Researcher: The target is an HTH LuxR-type domain-containing protein from Streptomyces, possibly just one domain of it. Our starting design is a 67-residue minibinder.

Target: MPSRASAQKAEAVRALSGNHTGIDDAPVQGVEGPARPLAPGDPGGISHLTPRERQVLILIGQAAPNRAISRQLVITERTVKAHLANLMVKVGVSTRVEAAIFAYVHHHAIRRPAA

Starting binder: SKKKKARRRARIIARARRVMRKAYRWFRRTYGRASRRAFRRFERFLRKAFRNLIEEIEDDEEEDEED

In silico complex, binder last:
């Protein structure tokens, strides 16, 4: 399915180029080359996230505390912690702050179904 | 023990601070032409993310004390 590979590549370029992909906006310049060393994690891992892990990661990228994620997704805080631990392994980060930065930078990829 | 938990907490916080410093450098380098408003929004986001980490550590310590 070339559309998924193309969408991931296009999204990575958009996130790096700053077409409203970042803070609202991803960075525009300086990351076109070795962008991965500038942000923690491996965006290749996004395709391995379950729908729930993806939803948790989106909210992490909005700096939401576990109690807010729990209320919004209608799951327990214990379940939020489990999803967070699992997604962190998949995207290669070690702390929720790293996960938050990862989600902030790659929010378009995380929000989009694989297309 | 309290000493073991304090060392783990210190390591987590130290790692988070290093990540935040790299994120600030990344932001400044890539948003070199960005508005002051965009920078403040990113800084507020990072502060909130760090606060959530601290709250998570505090919640975990409370659970351990109940055991």
């Amino acid at each position: 399915m070339p559309s998924r590979a193309s969408a991931q590549k296009a999204e990575a370029v958009r996130a790096l180029s700053g077409n409203h992909t970042g803070i609202d906006d991803a960075p525009v310049q300086g990351v076109e080359g070795p962008a991965r060393p500038l942000a923690p994690g491996d965006p290749g891992g996004i395709s391995h996230l379950t729908p729930r892990e993806r939803q948790v990661l989106i909210l992490i990228g909005q700096a939401a505390p576990n109690r807010a994620i729990s209320r919004q997704l209608v799951i327990t805080e214990r379940t939020v912690k489990a999803h967070l631990a699992n997604l962190m392994v998949k995207v290669g980060v070690s702390t929720r702050v790293e996960a938050a930065i990862f989600a902030y930078v790659h929010h378009h990829a995380i929000r989009r179904p694989a297309a | 023990s309290k000493k073991k938990k304090a060392r783990r907490r210190a390591r987590i916080i130290a790692r988070a601070r290093r990540v935040m410093r790299k994120a600030y450098r990344w932001f400044r380098r890539t948003y070199g032409r960005a508005s002051r408003r965009a920078f403040r929004r990113f800084e507020r986001f990072l502060r909130k993310a760090f606060r959530n980490l601290i709250e998570e550590i505090e919640d975990d310590e409370e659970e351990d004390e109940e055991d």

Where is the site?

Modeller: The binder's two helices cover a largely hydrophobic target patch around Val97, Ala100, Ile101 and Tyr104, bordered by charged Arg96 and Glu98. All structures and binding effects here are calculated, and would need confirming by experiment. Each step is compared with the incumbent, the best design so far.

Researcher: The first step swaps in p.Leu46Arg and p.Ala49Met, in the binder's second helix. Leu46 rests on target Ile101; Ala49 grazes target Ala63, Val97 and Ala100.

Modeller: The pair is predicted to be severely damaging. Met49 reaches target Ala100, but Arg46 holds no contact, and the shifted binder loses its salt bridge to target Glu98. Charge or extra bulk probably suits this greasy patch poorly.

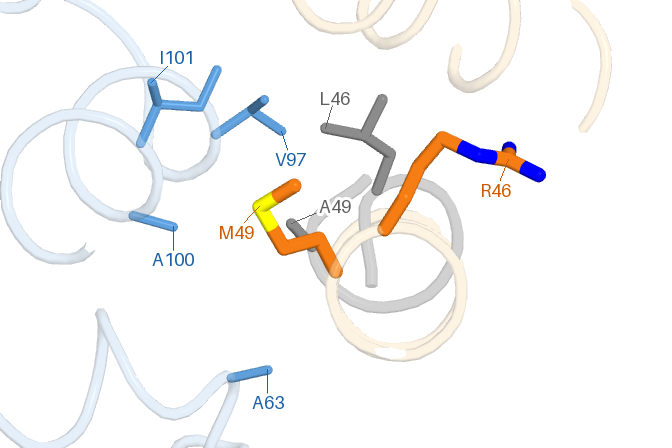
The swaps p.Leu46Arg and p.Ala49Met by target Ala100 and Ile101, with old side chains gray, new ones orange and target residues blue. Dashes in these pictures mark polar contacts in a single prediction; the description keeps to bonds found in a majority of the models.

Researcher: What about p.Val19Tyr with p.Glu62Ala? Val19, in the first helix, touches target Glu98; Glu62 has no steady partner.

Modeller: This is predicted to bind better and becomes the incumbent. Tyr19 spans target Glu98 and Pro40, while Ala62 stays free. The added surface may help, but so may shedding a charge.

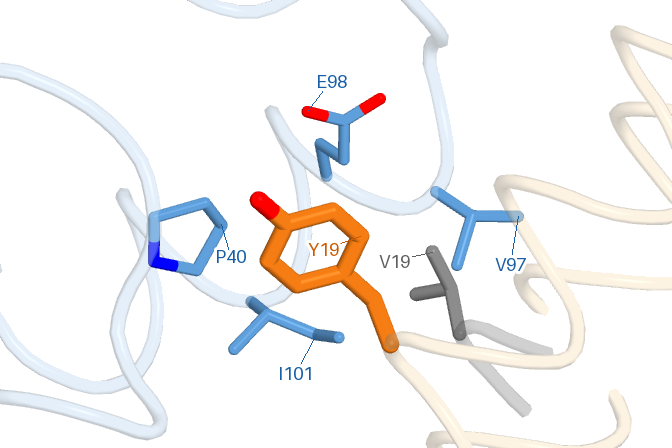
The swap p.Val19Tyr near target Pro40 and Glu98.

Researcher: Next come p.Ala38Asn and p.Leu53Ile. Ala38 has no lasting contact, and Leu53 lies against target Arg96 and Val97.

Modeller: The calculation strongly disfavors them and finds no reliable placement for the binder. Isoleucine branches close to the backbone and may fit badly where leucine sat, though Asn38 could contribute.

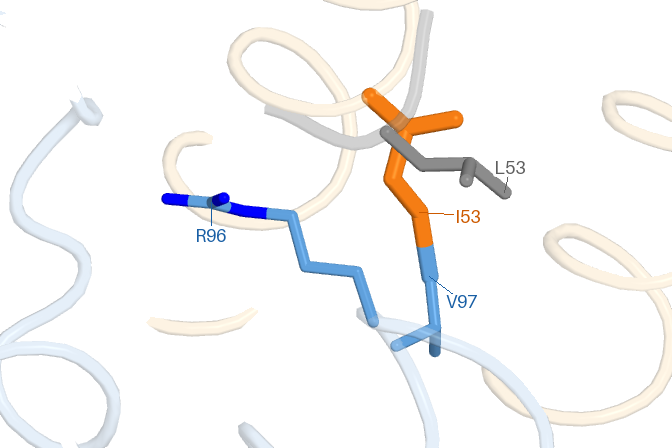
The swap p.Leu53Ile beside target Arg96 and Val97.

Researcher: And p.Arg15Gln with p.Tyr31Phe? Arg15 touches target Ser94 and forms a salt bridge with Glu98; Tyr31 meets target Ala12.

Modeller: That underperforms in silico. Gln15 hydrogen-bonds to target Glu98, and Phe31 has no stable partner. Losing the charge pairing is a plausible cause.

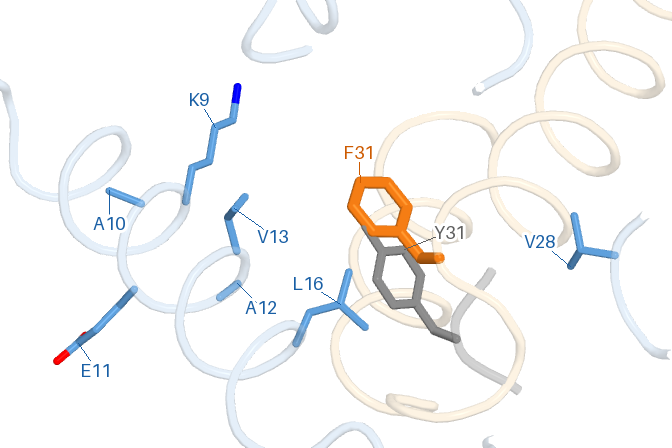
The swap p.Tyr31Phe with target Ala12, Val13 and Leu16.

Researcher: How about p.Glu55Lys alone? Glu55 only brushes target Pro65 in the incumbent.

Modeller: It is predicted to be tolerated, with no real change, so the incumbent stays. Lys55 engages nothing steadily, suggesting that charge matters little at this edge.

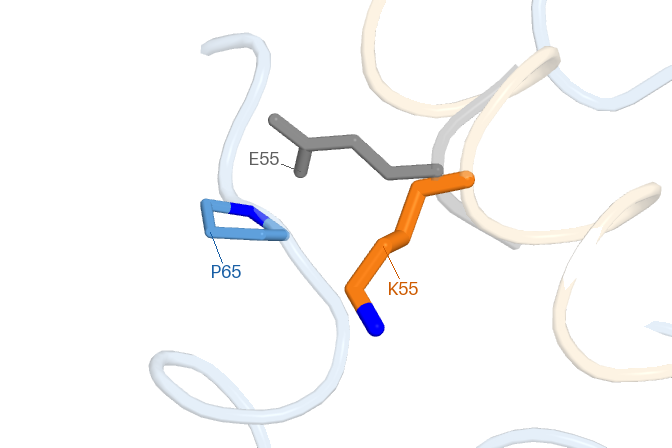
The swap p.Glu55Lys near target Pro65.

Researcher: Now take p.Tyr31Met and p.Leu53Ile, giving up tyrosine against target Ala12 and leucine against target Arg96 and Val97.

Modeller: Predicted binding is far worse. Met31 finds target Val13 and Leu16, but Ile53 keeps only Val97. Binder Glu56 also leaves target Arg96, and binder Arg15 loses its salt bridge. A poor isoleucine fit could again be responsible.

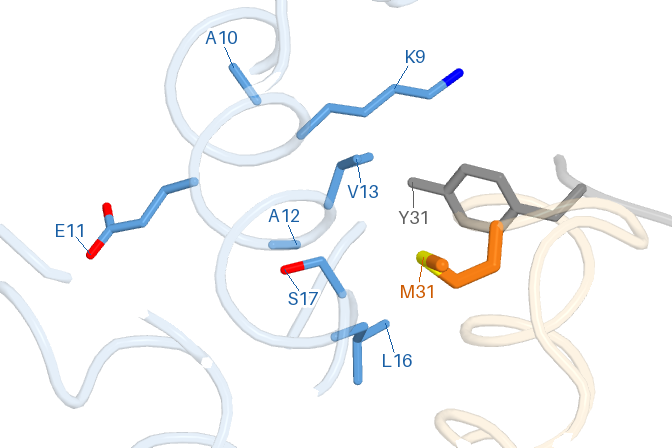
The swap p.Tyr31Met with target Ala12, Val13 and Leu16.

Researcher: What of p.Tyr19Arg plus p.Arg41Tyr? Tyr19 contacts target Pro40 and Glu98, while Arg41 skims target Ser17 and Asn19.

Modeller: They are predicted to impair binding greatly. Arginine near target Glu98 might look attractive, but the binder's position becomes uncertain, leaving no contacts to explain the result.

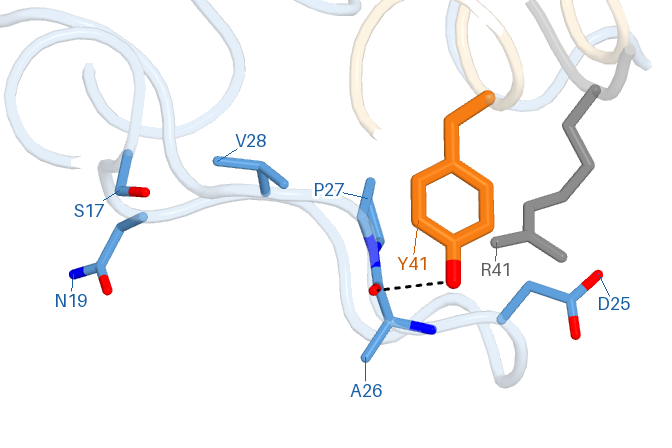
The swap p.Arg41Tyr near target Ser17 and Asn19.

Researcher: Then p.Tyr31Ile with p.Leu46Ile, where the old residues touch target Ala12 and Ile101, respectively?

Modeller: The calculation disfavors this step. Ile46 still meets target Ile101, while Ile31 lacks a partner. Both swaps put branching next to the backbone, which helices accommodate less readily, so either could be costly.

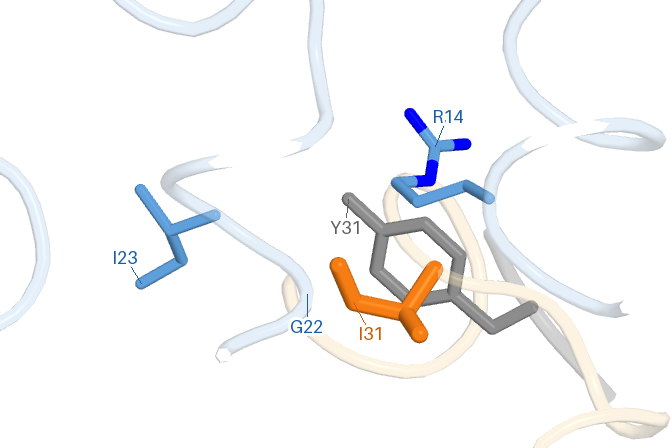
The swap p.Tyr31Ile near target Arg14 and Ile23, with the old binder laid onto the new pose.

Researcher: Consider p.Ala16Phe and p.Lys22Arg. Ala16 sits against target Val97, and Lys22 has no regular contact.

Modeller: This design is predicted to bind worse. Neither new residue holds the target, and the binder shifts, pulling its Arg15 from target Ser94 and breaking the Glu98 salt bridge. The ring may be too large for alanine's space.

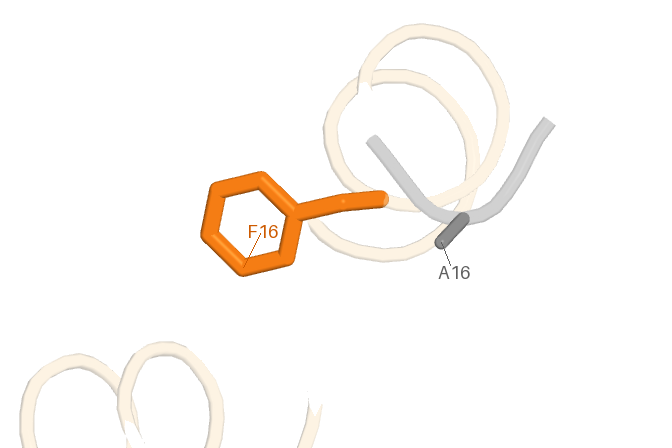
The swap p.Ala16Phe, with the old binder laid onto the new pose and no target residue close enough to draw.

Researcher: What happens with p.Tyr19Ala and p.Lys48Arg? Tyr19 covers target Pro40 and Glu98; Lys48 leans on target Ala63.

Modeller: The pair outperforms in silico, and both swaps carry forward. Ala19 just grazes target Glu98 and Ile101, and Arg48 keeps Ala63. The pose shifts, but the contacts don't explain the gain. Tyrosine's extra surface appears dispensable.

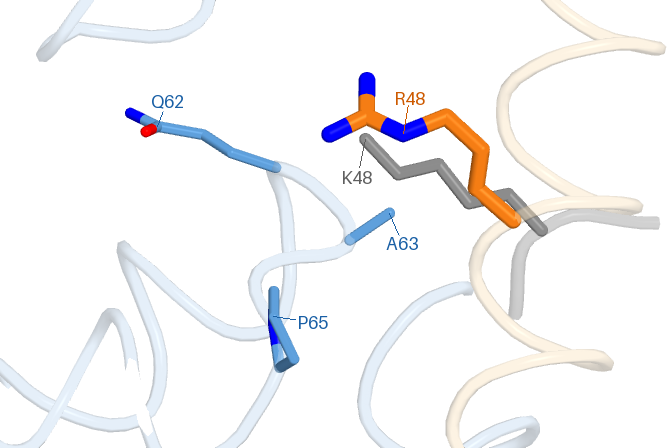
The swap p.Lys48Arg beside target Gln62, Ala63 and Pro65.

Researcher: Next is p.Ala23Ile with p.Leu53Ile. Ala23 touches target Ile101, and Leu53 still touches target Arg96 and Val97.

Modeller: A large loss is predicted, with no dependable binding arrangement. Ile23 may crowd target Ile101. Ile53 has now appeared in three heavily disfavored designs, making it suspect, though it never comes alone.

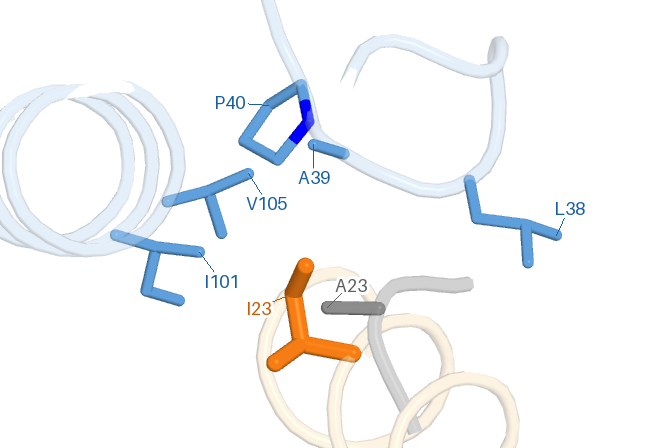
The swap p.Ala23Ile near target Leu38, Ile101 and Val105.

Researcher: And p.Ala16Pro with p.Phe45His? Ala16 meets target Val97; Phe45 nestles among target Gly61, Gln62, Ala63, Ala100 and Tyr104.

Modeller: These are predicted to be very damaging, and the binder cannot be placed with confidence. Proline tends to break helices, and histidine brings polarity into a mostly nonpolar pocket. Either might suffice.

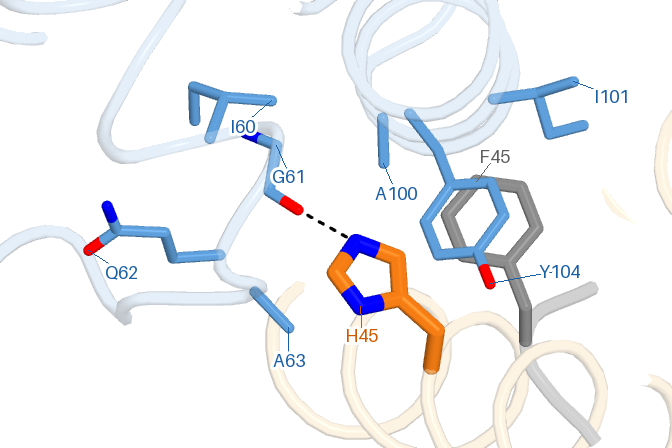
The swap p.Phe45His among target Gly61, Ala63, Ala100 and Tyr104.

Researcher: What about p.Tyr31Phe with p.Asp67Gln? In this incumbent Tyr31 touches target Ile23, while Asp67, at the binder's tail, is free.

Modeller: The calculation is indifferent, and neither is kept. Phe31 moves to target Lys9, Val13 and Leu16; Gln67 remains free. This points tentatively to Gln15 as the problem when Phe31 appeared earlier.

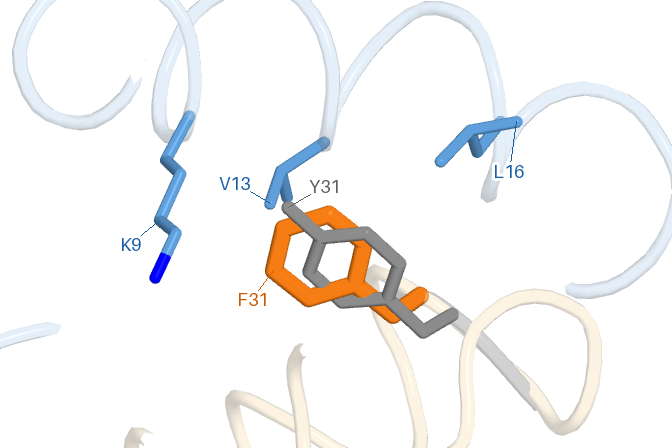
The swap p.Tyr31Phe by target Lys9, Val13 and Leu16, with the old binder laid onto the new pose.

Researcher: Now p.Trp26Tyr and p.Asn52Met. Trp26 rests on target Leu38. Asn52 hydrogen-bonds to the target's Ala63 backbone and touches Pro65 and Arg96.

Modeller: Predicted binding is about the same, so the incumbent stands. Tyr26 retains target Leu38. Met52 loses the hydrogen bond but lies along target Ala64, Pro65 and Arg96, perhaps compensating through packing.

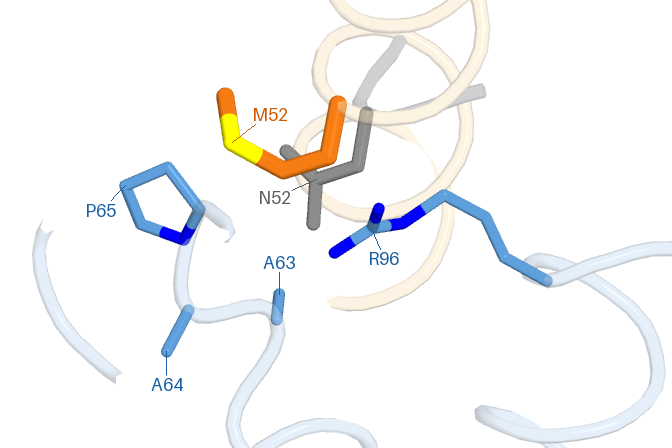
The swap p.Asn52Met beside target Ala63, Ala64, Pro65 and Arg96.

Researcher: How do p.Phe45Leu and p.Asn52Trp fare? Phe45 fills the pocket between target Gly61 and Tyr104, and Asn52 has that backbone bond.

Modeller: They are predicted to be tolerated, without enough gain to keep. Leu45 holds target Gln62, Ala63 and Tyr104, and Trp52 preserves the bond. Salt bridges to target Lys81 disappear, while binder Ala49 and Phe50 gain target Val97, possibly an even trade.

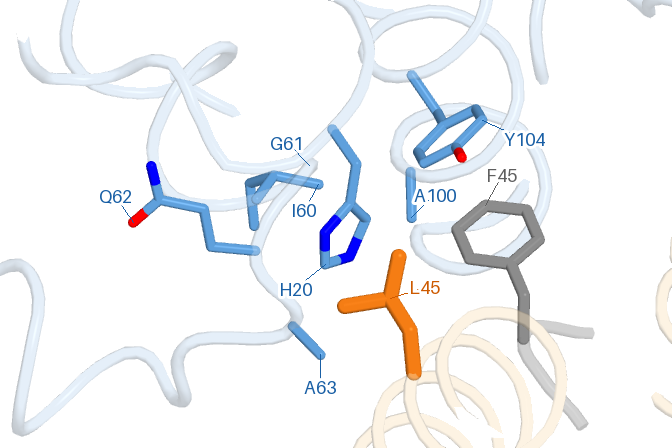
The swap p.Phe45Leu among target Gln62, Ala63 and Tyr104.

Researcher: Then p.Ala19Tyr with p.Tyr31Leu? Ala19 lightly touches target Glu98 and Ile101, and Tyr31 contacts target Ile23.

Modeller: This underperforms in silico. Tyr19 regains target Pro40 and Glu98, while Leu31 has no steady contact. Tyr19 has featured in both a gain and a loss, so its effect may depend on the accompanying swaps.

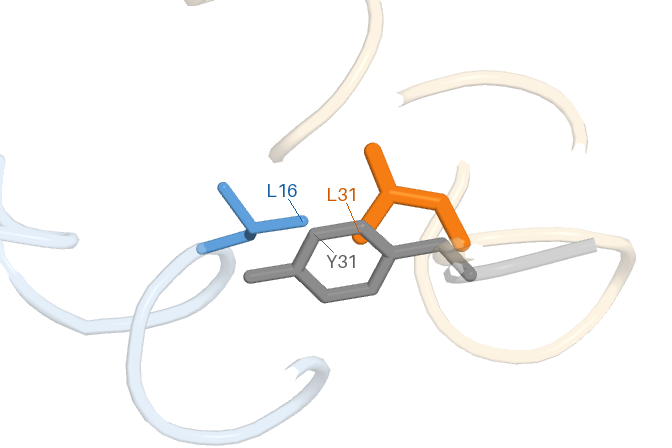
The swap p.Tyr31Leu near target Leu16, with the old binder laid onto the new pose.

Researcher: What does p.Tyr31His do alone, replacing the ring against target Ile23?

Modeller: It is predicted to be advantageous and joins the incumbent. The pose shifts, and His31 has no persistent target contact. The gain belongs to this swap, but the contacts don't reveal why.

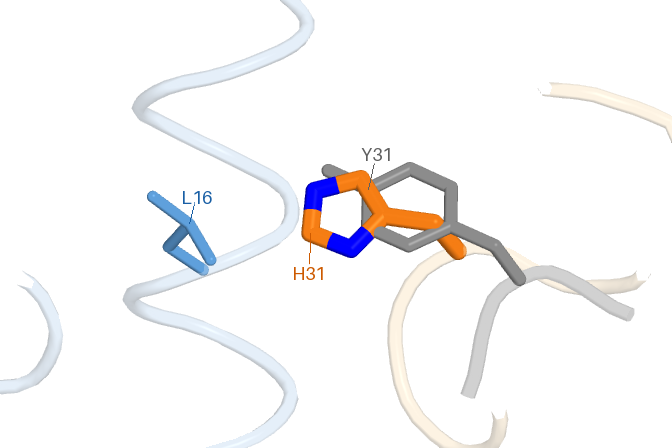
The swap p.Tyr31His near target Leu16, with the old binder laid onto the new pose.

Researcher: And p.Glu56Asp with p.Asp59Glu? Glu56 lies against target Arg96; Asp59 has no stable partner.

Modeller: The predicted effect is neutral, so neither is kept. Asp56 forms a salt bridge with target Arg96 and a hydrogen bond with Asn66. Glu59 pairs with target Lys81 but nears the like-charged Glu77, which may offset those gains.

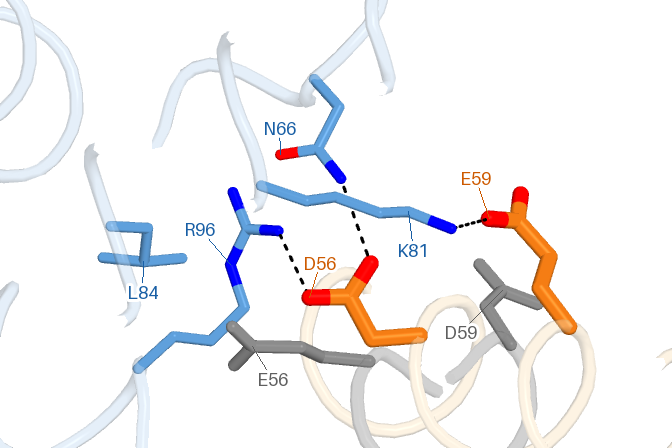
The swaps p.Glu56Asp and p.Asp59Glu with target Asn66, Lys81 and Arg96.

Researcher: Which design comes out best?

Modeller: The one carrying p.Val19Ala, p.Tyr31His, p.Lys48Arg and p.Glu62Ala. It is predicted to bind far better than the start, with a confidently modelled interface.

Final binder: SKKKKARRRARIIARARRAMRKAYRWFRRTHGRASRRAFRRFERFLRRAFRNLIEEIEDDEAEDEED

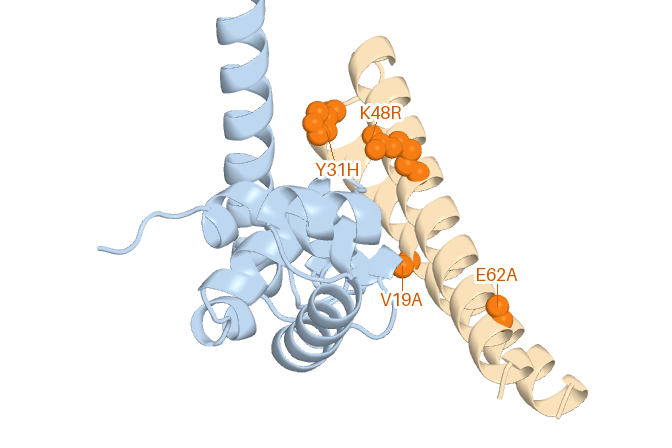
The final complex, target pale blue and binder pale orange, with side chains that differ from the start as orange spheres.

Researcher: So what does this target want from a binder?

Modeller: The predictions favor a close-fitting nonpolar core, though paired swaps leave most individual roles uncertain. That means small binder residues at 16 and 23 against target Val97 and Ile101, leucines at 46 and 53, and a sizeable hydrophobe at 45. An aromatic at binder position 26 covers target Leu38, and arginine at 15 suits target Glu98.

Around that core, the calculation favors binder His31 and the pairing of Ala19 with Arg48. Binder position 52 accepts varied side chains, and extra salt bridges at the rim bring no clear predicted benefit. The predictions argue against charge or added bulk in the core, proline in the first helix, and isoleucine in place of either core leucine.